# Reviewing minibinder mutations against an Undibacterium BON domain-containing protein

The target was a BON domain-containing protein from Undibacterium.

Target sequence: MDKMARLGASVKTAHLQFVLCLIAGVALPAWSGEGDELKNWFNDPFFQVSSAIAACPVPLGPYMREAEIKQEEHGRVERGTSCWMAGRCAKPNAYMYDADIGKAVRDKFAQSSAFSGTSLWVTVKRKFVWVEGCIADAKQEQALQNLVQSVPEVEHVLVNVMQGSSKKPPYEVRP

Starting binder: SIVDVIKREIKDAVEFLAKLFEKYGNAEMILDIFKKEVEFILKEVGVENYSKEKKEEILKHLKEMKKELKEILK

All structures and binding outcomes here are computed predictions, with no experimental measurements behind them.

## Trial 1: Y50F

The binder's Y50 sat in a loop and made no lasting contact with the target. With Y50F in place, predicted binding rose, and the variant became the incumbent. F50 also stayed clear of the target, although binder I2 gained contact with target M85, and binder E9 with target E78. Any benefit of removing the hydroxyl was probably indirect.

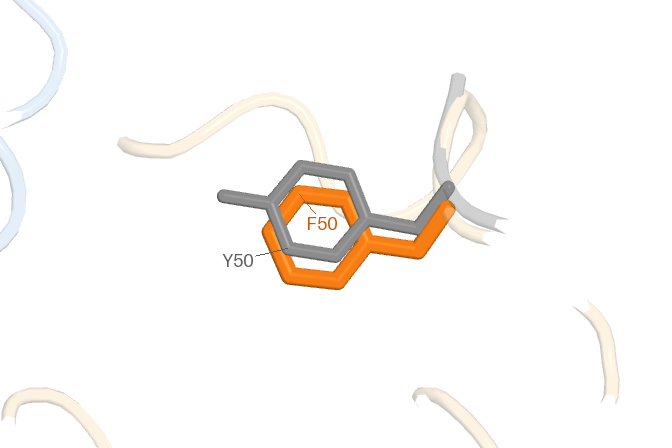
Y50F, with no target residue near enough to draw; close-ups show the old side chain in gray, the new in orange and target residues in blue. The close-ups each come from a single predicted structure, whose polar contacts are dashed; the text counts only contacts that most of the models share.

## Trial 2: E9H

Binder E9, in helix 1, lay against the target's E78–S82 stretch, forming a salt bridge with R79 and hydrogen bonds to the G80 and S82 backbone and the S82 side chain. The change to E9H left the predicted hold on the target far looser. No reliable binding arrangement emerged. Histidine probably could not replace a carboxylate that both paired with arginine and accepted hydrogen bonds.

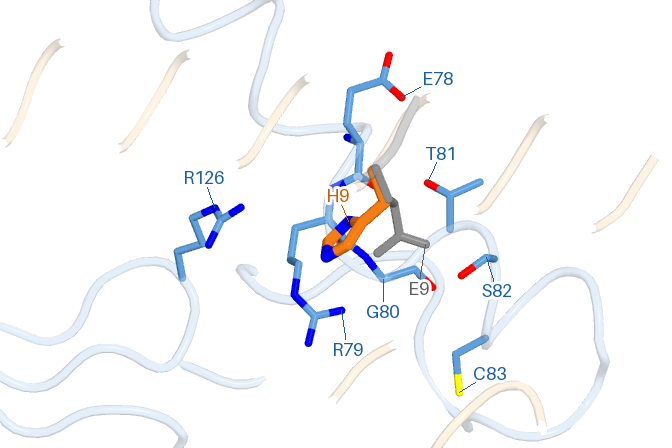
E9H overlaid on the earlier pose, beside target E78–C83 and R126.

## Trial 3: E9R+E37D

Both binder glutamates formed salt bridges with target R79. E37, in helix 2, also paired with target R126 and hydrogen-bonded to H156. Under E9R+E37D, interaction was predicted to be strongly disfavoured. The binder could not be placed with confidence. Arginine would bring positive charge toward R79, and aspartate has less reach than glutamate, but their effects were not separated.

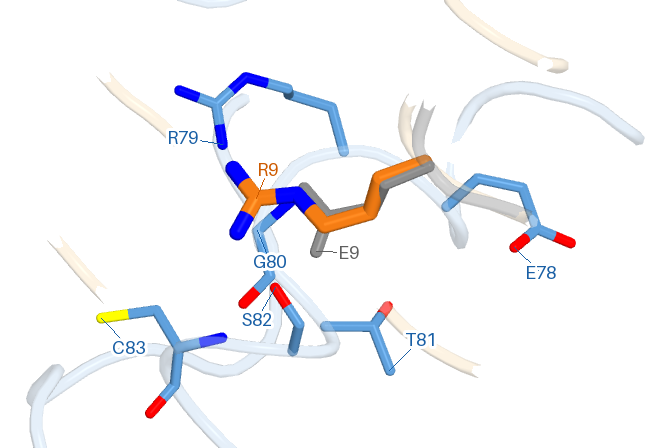
E9R overlaid on the earlier pose, beside target E78–C83.

## Trial 4: E22K

Binder E22, in helix 1, had no persistent target contact. Variant E22K brought a gain in predicted affinity and joined Y50F in the incumbent. K22 made no lasting contact either, so the contacts did not explain the gain. A more favourable charge distribution on the binder was one possibility.

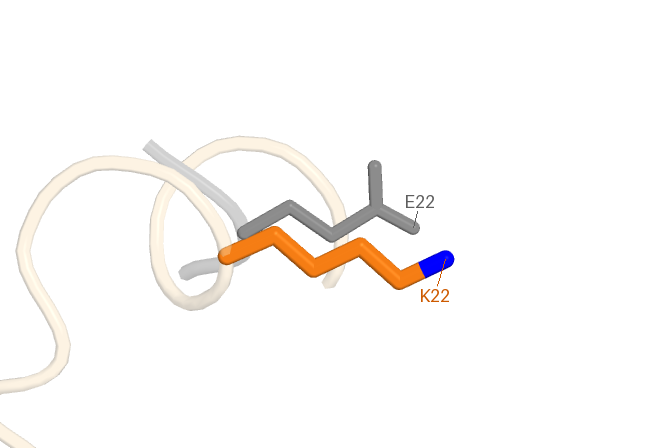
E22K, with no target residue near enough to draw.

## Trial 5: I2L+A13G

In helix 1, binder I2 rested against target S82 and M85, while A13 grazed target R126. When I2L+A13G was introduced into the incumbent, predicted binding weakened.

Both new residues kept those contacts. The binder gained contacts with target G75, W130 and L158, but lost the salt bridge from its D12 to R126 and the hydrogen bonds from its Y24 to N160 and its E37 to H156. Glycine may have loosened the helix, though leucine could also have contributed.

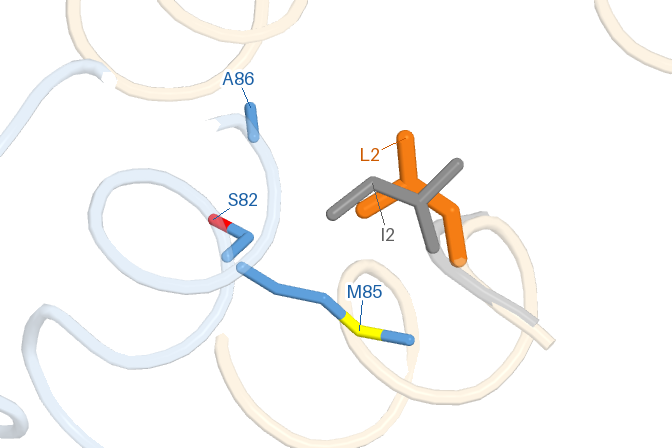
I2L beside target S82, M85 and A86.

## Trial 6: E44V

Binder E44, in helix 2, formed a salt bridge with target R79, touched C83 and made a backbone hydrogen bond with R88, despite lying near the like-charged E155. With E44V in place, predicted binding fell sharply. The binder shifted, bringing V44 against target W130 and losing contacts with S82, E155 and H156. The glutamate had probably helped fix the binder's position.

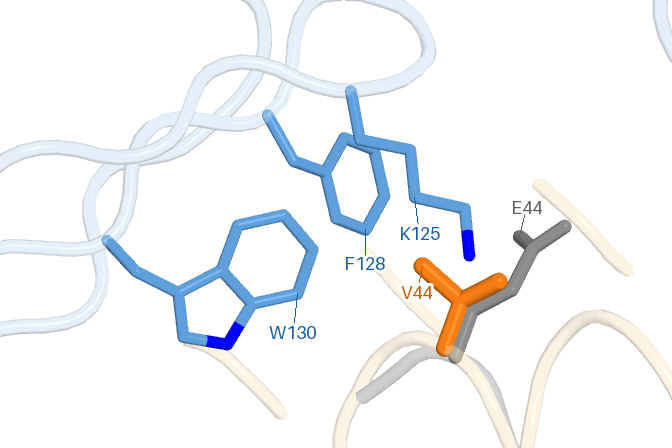
E44V with the old binder overlaid on the new pose, near target K125, F128 and W130.

## Trial 7: K19Y

Binder K19, in helix 1, lightly brushed target Q71 and E72. Changing it through K19Y made the modelled hold much looser. Y19 found no stable partner, and neighbouring binder L20 lost contact with target L158. A flexible positive side chain may have suited the vicinity of E72 better than an aromatic ring, but the contacts hardly explained so large a drop.

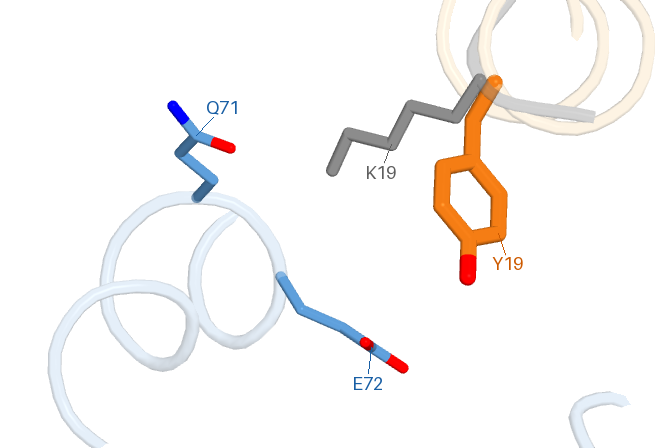
K19Y beside target Q71 and E72.

## Trial 8: F16K+G46W

Binder F16, in helix 1, lay against target R126 and F128, while the binder's loop residue G46 just reached target R88. Under F16K+G46W, modelled interaction was heavily disfavoured. No dependable pose was found. Lysine would replace aromatic packing with a positive charge beside R126, and tryptophan could strain a loop that relied on glycine. Either might have been responsible.

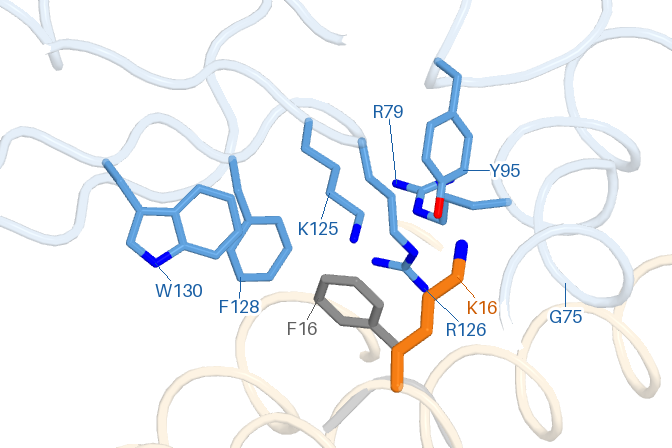
F16K overlaid on the earlier pose, with nearby target residues including R79, R126, F128 and W130.

## Trial 9: E44Q

E44Q altered the binder glutamate that engaged target R79, C83 and R88. The variant showed a large loss in predicted affinity. Q44 still touched C83, but the R79 salt bridge and R88 hydrogen bond disappeared, as did binder E37's bond to target H156. Because glutamine nearly matches glutamate in shape, this result and E44V together suggested that the negative charge mattered.

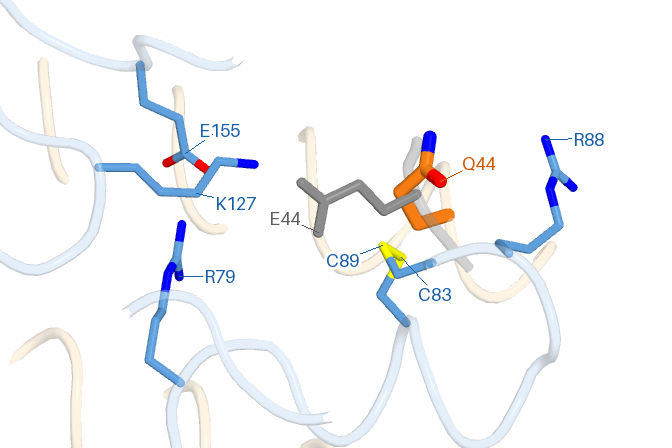
E44Q among target R79, C83, R88, K127 and E155.

## Trial 10: E9K+I33F

Binder E9 engaged target R79, G80 and S82, while binder I33, in helix 2, nestled against target F128 and H156. When E9K+I33F entered the incumbent, predicted binding was greatly weakened. The docking became uncertain. As with histidine and arginine, position 9 had lost its carboxylate, which offered a sufficient explanation and left the effect of the larger F33 unknown.

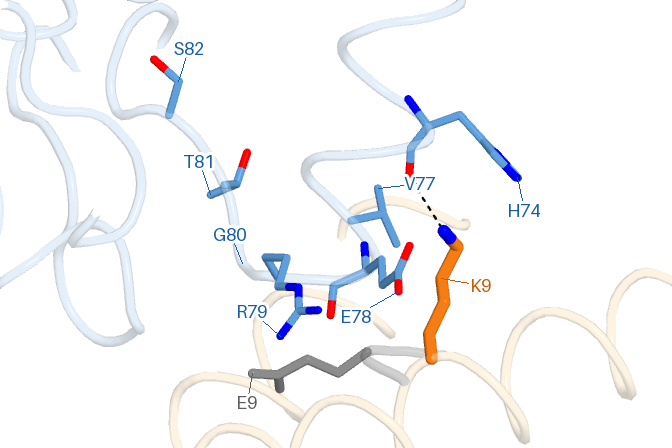
E9K near target H74 and V77–S82.

## Trial 11: Y24V+E44Y

Binder Y24, in helix 1, hydrogen-bonded to target W130 and N160, and binder E44 paired with target R79. With Y24V+E44Y in place, computed binding dropped steeply. No trustworthy complex was obtained. Valine could not supply tyrosine's side-chain hydrogen bonds, but removing E44's charge had already been costly alone, so Y24's importance remained unresolved.

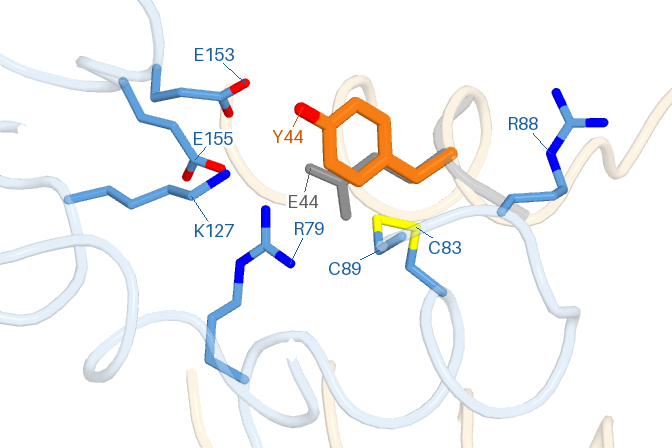
E44Y overlaid on the earlier pose, near target R79, C83, R88, K127 and E155.

## Trial 12: A13P

Binder A13 made only glancing contact with target R126. The A13P change left the predicted hold far looser. The binder had no well-defined placement. Proline lacks a backbone amide hydrogen and probably disrupted helix 1 between the contacting residues D12 and F16. This fitted the earlier suspicion about glycine, another poor helix former.

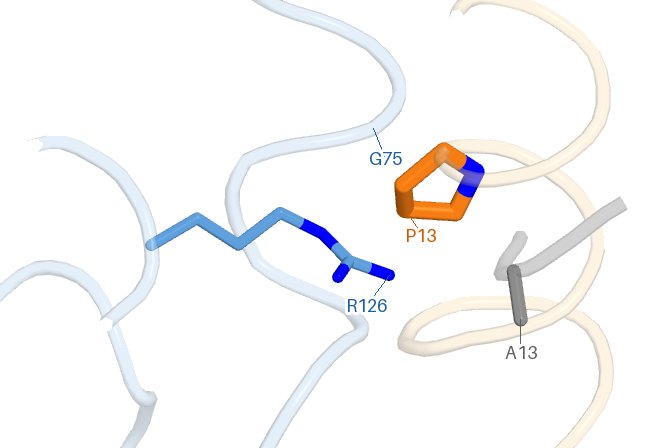
A13P overlaid on the earlier pose, beside target G75 and R126.

## Trial 13: E37A+V45I

In helix 2, binder E37 bridged target R79 and R126, and binder V45 touched target S82. Under E37A+V45I, interaction was expected to be strongly disfavoured. The binder adopted a different pose, with A37 skimming target E78 and I45 against target F128. Losing the acid between the arginines was a plausible cause, although added bulk at position 45 could not be excluded.

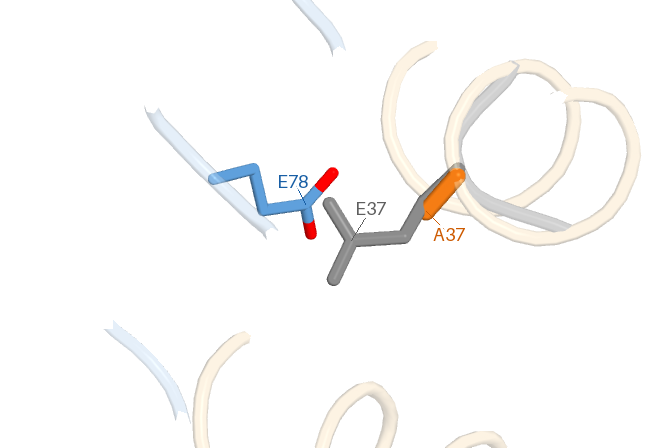
E37A with the old binder overlaid on the new pose, near target E78.

## Trial 14: I41N+V45L

Binder I41, in helix 2, lay against target R79, with V45 against target S82 one turn along. Variant I41N+V45L suffered a large loss in computed affinity. The pose shifted: L45 still met S82, and N41 only brushed it. Binder E9 and E44 lost their R79 salt bridges, and binder F40 left target E155. The altered polarity and bulk may have unseated the acids around R79.

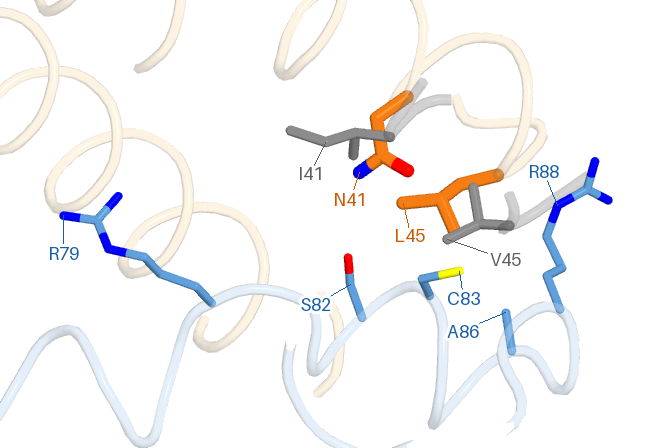
I41N+V45L near target R79, S82, C83, A86 and R88.

## Trial 15: V5N+F40M

Binder V5, in helix 1, touched target T81, S82 and M85, while binder F40, in helix 2, rested against target E155. When V5N+F40M was introduced, predicted binding improved, and both mutations passed into the incumbent.

N5 hydrogen-bonded to T81 and S82 while still touching M85, and binder I6 gained a backbone hydrogen bond with S82. M40 kept the E155 contact. Binder E37 came against E155 but lost its bond to H156, and binder I41 lost contact with R79. An amide plausibly suited the threonine and serine better than valine had, but neither mutation was tested alone.

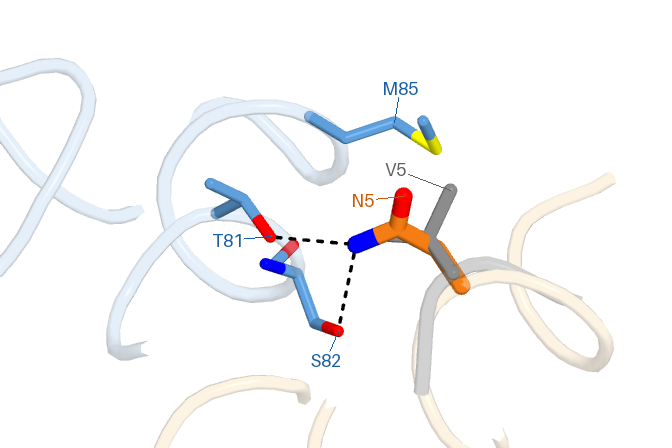
V5N beside target T81, S82 and M85.

## Trial 16: K23E

Binder K23, in helix 1, lay just within reach of target W130 and E172. With K23E in place, predicted binding fell sharply. No convincing pose remained. Repulsion from E172 was a possible reason, though the original contact had been faint.

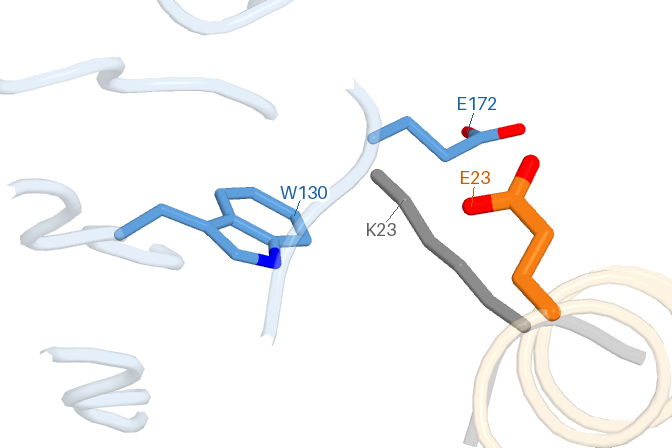
K23E overlaid on the earlier pose, beside target W130 and E172.

## The resulting design and the target's preferences

The best design was the trial 15 incumbent, carrying V5N+E22K+F40M+Y50F. It had a confidently modelled interface and far better predicted binding than the start.

Final binder: SIVDNIKREIKDAVEFLAKLFKKYGNAEMILDIFKKEVEMILKEVGVENFSKEKKEEILKHLKEMKKELKEILK

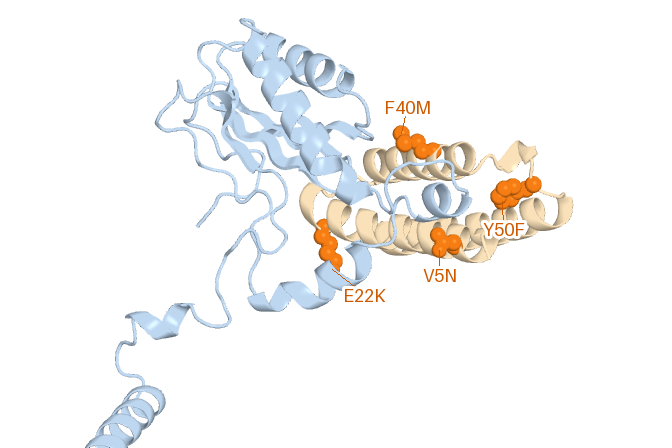
The final complex, with the target in pale blue, the binder in pale orange and the side chains changed from the start as orange spheres.

The predictions favoured binder glutamates at 9, 37 and 44 around target R79, with E9 also hydrogen-bonding to G80 and S82. Single mutations supported E9 and E44, whereas E37 was only changed in pairs. Binder D12 shared target R126 with E37, and binder R8 paired with target E78.

Around this charged centre, the best model placed hydrophobic F16, L20 and I33 against the target's F128, H156 and L158 strand surface. Binder Y24 supplied hydrogen bonds to target W130 and N160, as N5 did to T81 and S82. N5 was favoured together with M40, while K22 and F50 each helped without direct contact.

The predictions argued against removing the acids near R79, putting proline in helix 1, or replacing the lightly contacting K19 and K23 with tyrosine and glutamate, respectively. Paired mutations gave weaker grounds for avoiding glycine at 13, lysine at 16, asparagine at 41 and larger side chains at 45.